Nanobody variants against the aphid protein ACYPI001714

The target is ACYPI001714 protein from Aphidomorpha, possibly a single domain of it: MPSAIETKNVTRREILDMMNEKEKLEQQLKSLGEVLQSHRVGMDEPLVDDQDFPRNDIDVYQIRLIRNRIICTRNDLKAIMDRIEKSLNAYFTQSNHNEPEQHIHNGHCSLKPDN

The starting nanobody, numbered sequentially along the chain, is: EVQLVESGGGLVQPGGSLRLSCAASGFSLGNVWYIGWVRRAPGKGEELVAYIFVPGGTTDYADSVKGRFTISADISKNTAYLQMNSLRVEDTAVYYCAKSDIVGEPDFDHWGQGTLVTVSS

The two are predicted to dock like this:
């Protein structure tokens, strides 16, 4: 059996690299949030008026792109946090077989606007 | 409608503990930037007690409560909590749950109605 084994390739340097990536994703998310705020619309406000026409007081296309990137960045942040947790457990337990499961892509990230 | 409803306040002796809850409805806690607790003591202004930067899960505390209070959230129950240990008379205040949909500093834009915590012999 090759190593205990999920842990075989988890080093302190790899964990530190993941922590750096987490910080990068956090800063990216904060930057995207500032861009969204500059459009004076949050994640949940309707982008249509009372008549179901696209609002003309906001840049609907850019807002949809920004919201999509925020969703993707939040998903990436969740994924790296899960990886860090699993890697820390593996690093400190040494002999356990950790199954590499649950790499589930919730919400596919796309550069195209969702409608 | 957007609501934050606090509970768990009451009268407790110094050194005691309380756990406050903040039930959110009308939105998902997973979609806010910050959720936190602010308190108002009689004759004093507002003090930001604790908050979570929701996307990253990081927390921060006022120096006056650090080591004694713990903020947490359960996104699946849409509820935030403040565990308050080693309570002191100066912790007496109305405690408000608050959220922000705005990035940057925790600059809360929606507030609950508050729950009174009284620490007295």
């Amino acid at each position: 059996m090759p190593s205990a084994i999920e842990t075989k390739n988890v080093t302190r340097r790899e964990i530190l690299d993941m922590m750096n990536e987490k910080e990068k994703l956090e800063q990216q998310l904060k930057s995207l949030g500032e861009v969204l705020q500059s459009h004076r619309v949050g994640m949940d406000e309707p982008l249509v008026d009372d008549q179901d026409f696209p609002r003309n007081d906001i840049d609907v296309y850019q807002i949809r792109l920004i919201r999509n990137r925020i969703i993707c960045t939040r998903n990436d942040l969740k994924a790296i946090m899960d990886r860090i947790e699993k890697s820390l457990n593996a690093y400190f337990t040494q002999s356990n077989h950790n199954e590499p499961e649950q790499h589930i892509h919730n919400g596919h990230c796309s550069l195209k606007p969702d409608n | 409608e957007v609501q934050l409803v606090e509970s768990g306040g009451g009268l407790v002796q110094p050194g005691g503990s309380l756990r406050l809850s903040c039930a959110a409805s009308g939105f998902s806690l997973g979609n806010v930037w910050y959720i936190g607790w602010v308190r108002r003591a009689p004759g004093k202004g507002e003090e930001l007690v604790a908050y979570i930067f929701v996307p990253g899960g990081t927390t921060d505390y006022a120096d006056s409560v650090k080591g004694r209070f713990t903020i947490s959230a359960d996104i699946s129950k849409n509820t935030a909590y403040l565990q308050m240990n080693s309570l002191r008379v100066e912790d007496t205040a109305v405690y408000y749950c608050a959220k922000s949909d705005i990035v940057g500093e925790p600059d809360f834009d929606h507030w609950g109605q508050g729950t009174l915590v009284t620490v007295s012999s």

The structures and binding effects here are all computed predictions, plausible estimates rather than measurements.

Is V103->H, in the binder's CDR3, predicted to give the target a stronger partner than the starting design, our first baseline? No, a far weaker one. Valine rests against the target's G33, where a helix has no side chain to offer, and the histidine variant cannot be placed reliably. A larger, more polar ring probably fits poorly so close to the helix backbone.

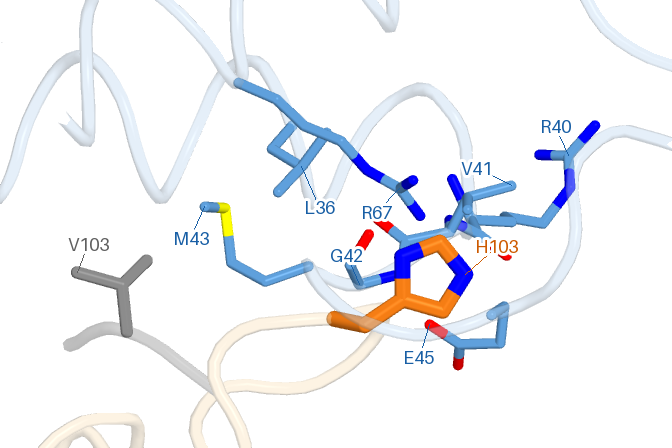
V103->H is overlaid on the baseline pose near target L36, R40 and M43, with the old side chain gray, the new one orange and target residues blue. Here and below, any dashes link polar atoms that lie close in one sampled model; the text goes by what most predictions agree on, which may be fewer bonds.

Is the V32->Y/F53->E variant expected to bind more tightly than the baseline? No, much less tightly. In CDR1, V32 makes a backbone hydrogen bond to the target's R74, while F53 in CDR2 lies against its K30. The variant has no dependable binding arrangement. Crowding by tyrosine or loss of the aromatic surface at 53 could each be responsible.

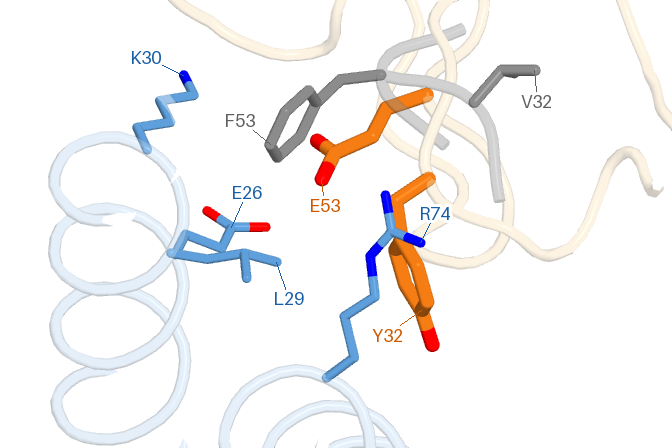
V32->Y/F53->E is overlaid on the baseline pose with target E26, L29, K30 and R74.

Is W33->N, in CDR1, better, worse or the same as the baseline for predicted binding? Far worse. Tryptophan covers the target's hydrophobic L29, and with asparagine no convincing complex emerges. A short polar amide presumably cannot replace the broad ring that shields this leucine from water.

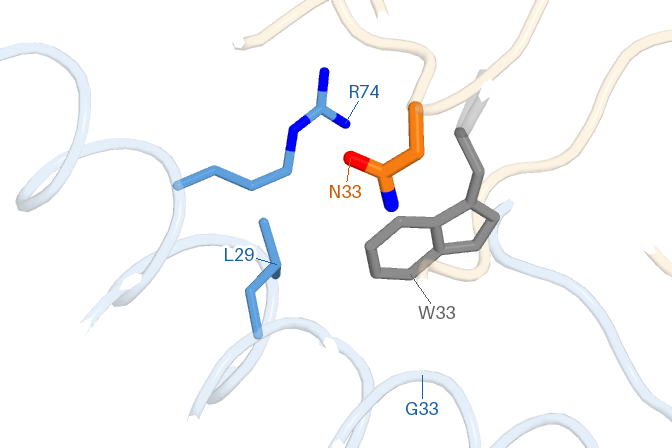
W33->N is shown with target L29, G33 and R74.

If the Y34->V variant were built, would it be expected to beat the baseline at binding? Probably not; it would fall far short. This CDR1 tyrosine only grazes the target's K30, yet with valine the binder's placement becomes uncertain. So slight a contact does not explain the loss, though the ring may support neighboring binder loops.

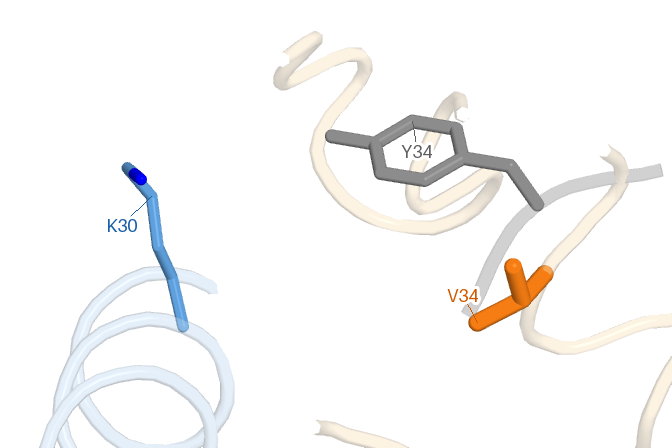
Y34->V is shown beside target K30.

Which direction does predicted binding move with V32->A/F53->W? Sharply upward, and this variant becomes the baseline. Alanine keeps the backbone hydrogen bond to the target's R74. Tryptophan lies against target K30 as phenylalanine did, and adds a hydrogen bond to target E26, something its ring NH allows and phenylalanine cannot offer. The gain comes even though the binder's D101 now sits near the target's like-charged E45. The new bond is an appealing explanation, but the smaller residue at 32 may also help, and the two effects are not separated.

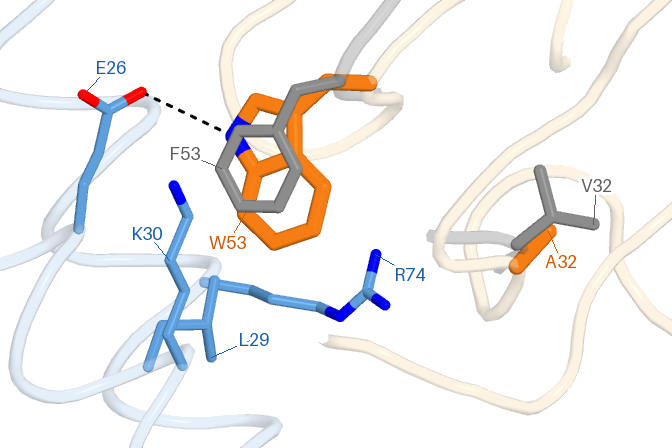
V32->A/F53->W is shown with target E26, L29, K30 and R74.

Does A32->M give the target a stronger predicted partner than the baseline? No, a weaker one. Both residues make the backbone hydrogen bond to the target's R74, so the contacts do not account for the difference. The longer methionine may simply be harder to accommodate within CDR1.

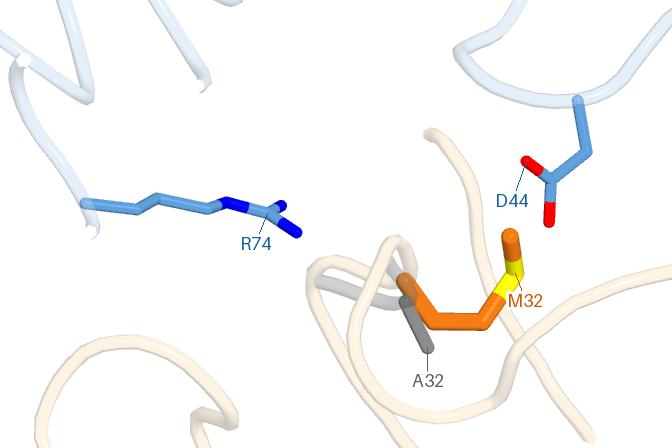
A32->M is shown with target D44 and R74.

Is the P55->T/G56->E variant modelled as binding more tightly than the baseline? No, far less tightly. In CDR2, P55 sits against the target's L29, and G56 lightly brushes its E26, L77 and M81. The variant finds no clear position on the target. Threonine gives up proline's rigid ring, while glutamate brings bulk and negative charge near target E26, and either might disrupt the loop's fit.

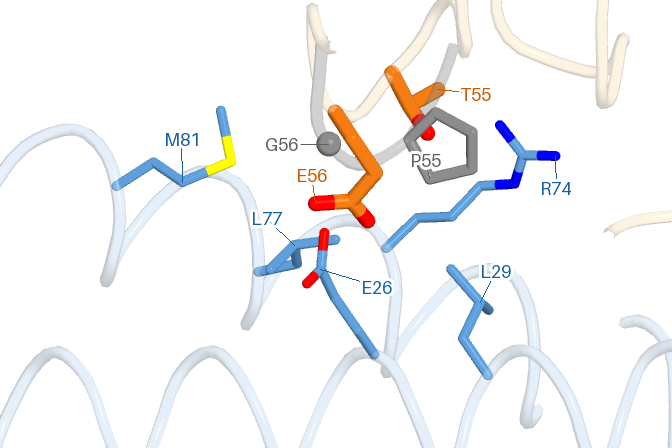
P55->T/G56->E is overlaid on the baseline pose with target E26, L29, L77 and M81.

For predicted binding, is S28->R/N31->W better, worse or the same as the baseline? Worse. In CDR1, serine's faint contact with the target's D44 gives way to an arginine with no consistent partner. Tryptophan at 31 keeps the backbone bond to target R74, but trades asparagine's packing on target M43 and hydrogen bond to D44 for packing on target I71 and R74. The binder's P55 also gains contact with R74 as its W33 loses it, and its D101 moves clear of target E45. Neither change can be blamed alone.

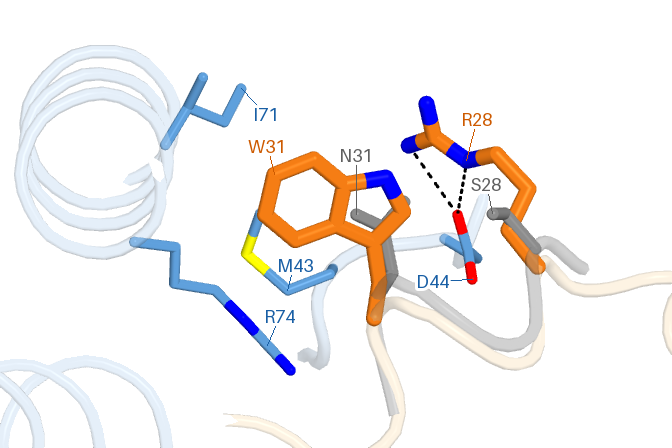
S28->R/N31->W is shown with target M43, D44, I71 and R74.

Assuming N31->F/I102->H were built, would it be expected to outdo the baseline at binding? Probably not; they would be about even, so the baseline stays. Phenylalanine makes the same trade as tryptophan, leaving the target's M43 and D44 for its I71 and R74 while keeping the backbone bond. In CDR3, histidine leans on target Q37 just as isoleucine does. The binder's W33 again loses contact with R74, and its D101 leaves target E45. New packing may offset the lost contacts, although the two changes could also be masking each other.

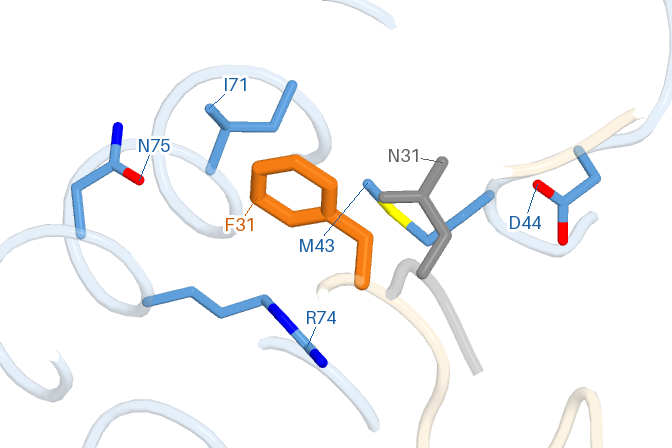
The N31->F change is shown with target M43, D44, I71 and R74.

Which way does computed binding go with W53->P/P55->Y? Steeply downward. W53 supplies the bond to the target's E26 and packing against its K30, and P55 meets its L29. With both replaced, no trustworthy complex appears. Proline has neither tryptophan's reach nor its hydrogen bond donor, and moving a proline from 55 to 53 may also reshape CDR2.

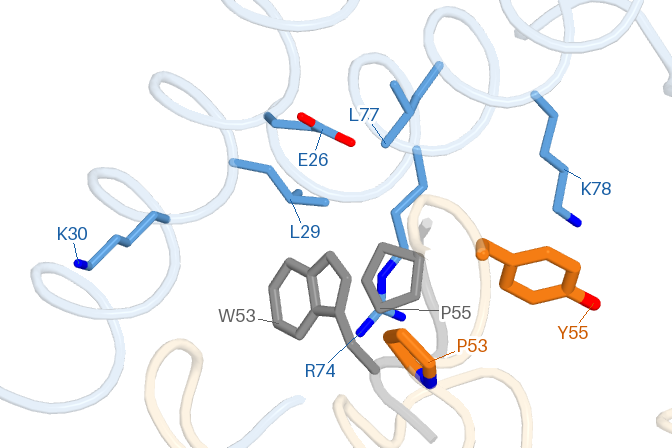
W53->P/P55->Y is shown with target E26, L29, K30 and L77.

Would G56->Y be predicted to give the target a stronger partner than the baseline? No, a much weaker one. Glycine only skims the target's E26, L77 and M81, but tyrosine leaves the binder without a settled placement. There may be no room for a large side chain here, or the loop may need a backbone shape that glycine adopts most easily. A light contact need not mean spare space.

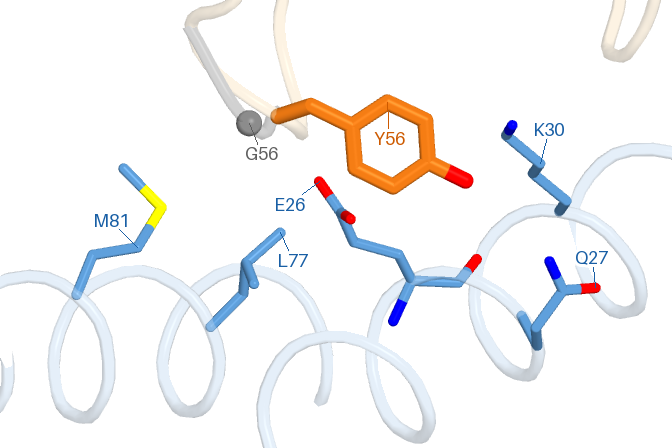
G56->Y is overlaid on the baseline pose with target E26, K30, L77 and M81.

Does the I102->H/V103->Q variant bind more tightly than the baseline in the prediction? No, far less tightly. In the baseline, I102 touches the target's Q37, and V103 nestles among its K30, G33 and E34. The variant has no reliable fit. Since histidine at 102 is tolerated alongside N31->F, suspicion falls on glutamine, which is longer and more polar than the valine it replaces.

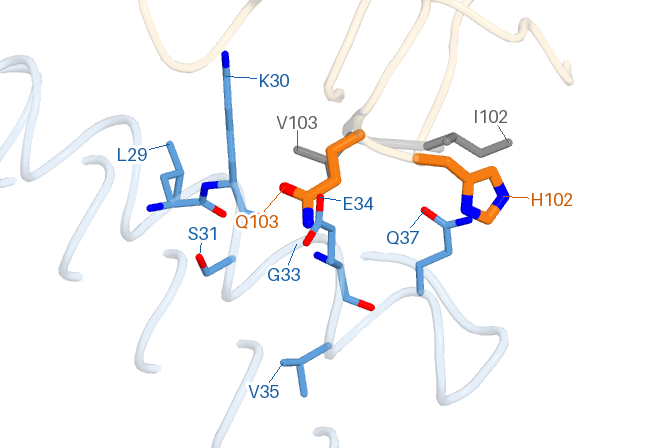
I102->H/V103->Q is overlaid on the baseline pose with target K30, G33, E34 and Q37.

Is A32->I better, worse or the same as the baseline for modelled binding? Worse. Its own backbone bond to the target's R74 survives, but the binder's N31 loses its backbone bond to that arginine, and I102 in CDR3 comes off target Q37. Separating binder D101 from target E45 evidently does not compensate. Together with methionine, this suggests that bulk at 32 disturbs how the binder seats.

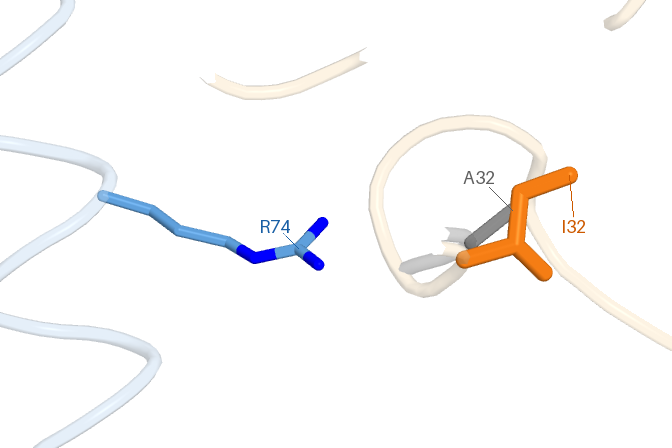
A32->I is shown beside target R74.

If V103->E were made, would it be expected to bind better than the baseline? Probably not; it would fall well short. Valine's snug contact with the target's K30, G33 and E34 gives way to an uncertain complex. Glutamate might in principle pair with K30, but it would also bring a charge against the helix next to the acidic E34. Like histidine and glutamine, it points to a need for something compact and nonpolar.

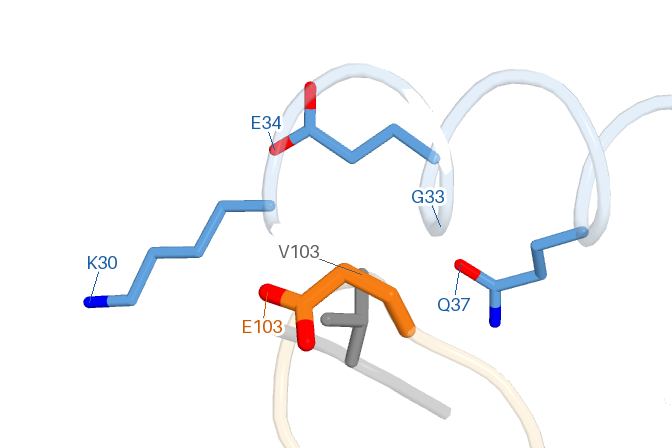
V103->E is shown with target K30, G33, E34 and Q37.

In which direction does W33->F move predicted binding? A long way downward. In this baseline, tryptophan spans the target's L29, G33, I70 and R74, whereas the phenylalanine variant cannot be positioned with confidence. Being aromatic is apparently not enough. The results for both phenylalanine and asparagine suggest that this site needs the full breadth of the double ring.

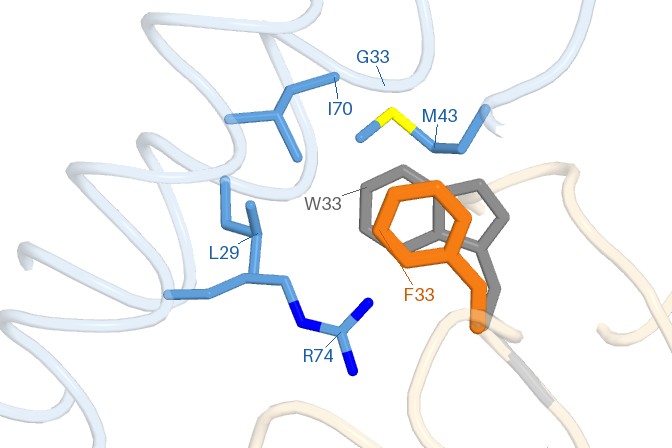
W33->F is shown with target L29, G33, I70 and R74.

Is G30->I, in CDR1, predicted to give the target a stronger partner than the baseline? Yes, a far stronger one, and it becomes the baseline. Glycine offers only a backbone hydrogen bond to the target's R74; isoleucine keeps that bond and also lies against the arginine. Arginine has a nonpolar stalk beneath its charged tip, so covering it plausibly helps. Nearby binder contacts rearrange too: N31 exchanges its backbone bond to R74 for one through the side chain, A32 loses its bond to R74, and W33 no longer rests on it.

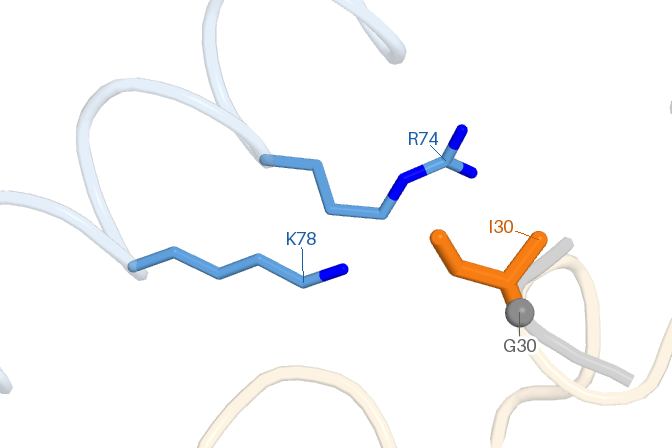
G30->I is shown with target R74 and K78.

Is the W53->D/G56->L variant expected to bind more tightly than this baseline? No, much less tightly. W53 engages the target's E26 and K30, while G56 lies just within reach of its K22, E26, L77 and M81. No credible arrangement remains after the changes. Aspartate removes the ring and puts an acid near E26, and leucine adds bulk where other large residues fare badly, so both may contribute.

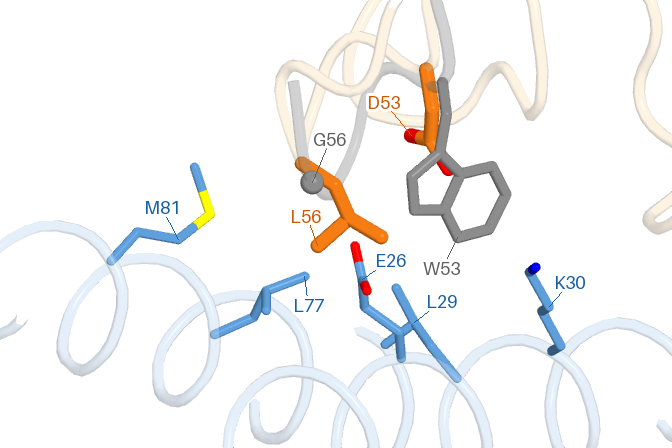
W53->D/G56->L is overlaid on the baseline pose with target E26, K30, L77 and M81.

Is predicted binding with N31->K better, worse or the same as with the baseline? Far worse. Asparagine now rests against the target's M43 and D44 and hydrogen bonds to both its D44 and R74. The lysine variant has no well-defined position. A neutral amide can donate to an acid and accept from an arginine, whereas the long, positive lysine can only donate and may be repelled by R74.

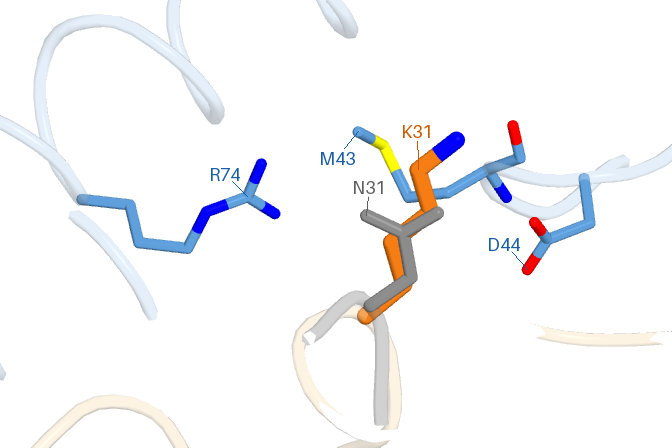
N31->K is overlaid on the baseline pose with target M43, D44 and R74.

Assuming N31->D were built, would it be predicted to beat the baseline at binding? Probably not; it would fall far short. Aspartate loses asparagine's contacts with the target's M43 and D44 and holds its R74 only by a backbone bond. The binder shifts: its F27 leaves target D44, its I30 stops packing against R74, and its D101 approaches the like-charged D44, although I102 gains contact with target Q37. Since aspartate and asparagine are nearly the same size, repulsion from D44 and the missing hydrogen bond donor are the likely causes.

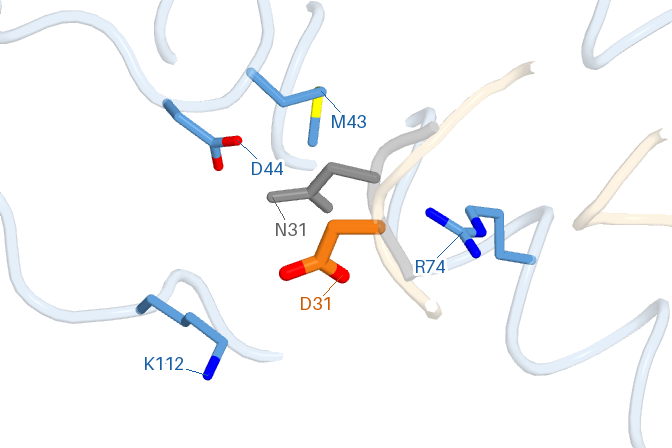
N31->D is shown with target M43, D44 and R74.

The best design overall carries G30->I/V32->A/F53->W and is predicted to bind far better than the start, with a confidently modelled interface: EVQLVESGGGLVQPGGSLRLSCAASGFSLINAWYIGWVRRAPGKGEELVAYIWVPGGTTDYADSVKGRFTISADISKNTAYLQMNSLRVEDTAVYYCAKSDIVGEPDFDHWGQGTLVTVSS

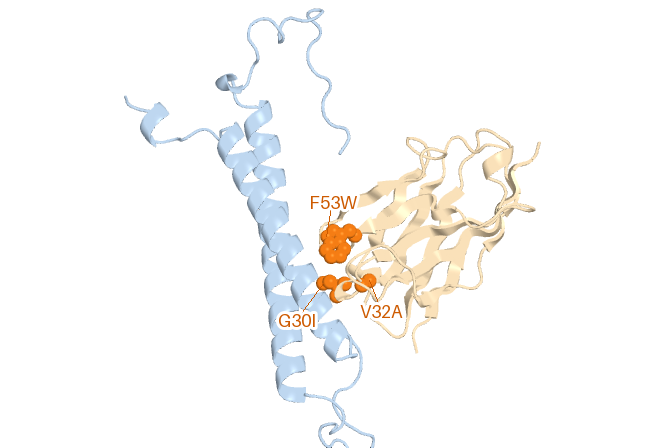
The whole final complex is shown with the target pale blue, the binder pale orange and the side chains that differ from the start as orange spheres.

The predictions favor a binder whose CDR1 grips the target's D44 and R74. Binder F27 and the backbone bond at S28 engage D44, a hydrophobic isoleucine at 30 covers R74, and a neutral asparagine at 31 bridges the two while touching target M43. Either charge at 31 is best avoided, although phenylalanine is tolerated in an earlier paired variant. At 32, small alanine does better than methionine or isoleucine.

Along the target's helices, the predictions favor tryptophan at binder position 33, over target L29, G33 and I70, and another at 53, against target K30 and bonded to E26. Binder P55 adds packing on L29, and a compact, nonpolar V103 fits over target G33 between K30 and E34. The binder's Y34 and G56 are worth keeping despite their light contacts. The changes to avoid are shrinking the aromatic residues, adding bulk at 56, and placing larger polar or charged side chains at 103.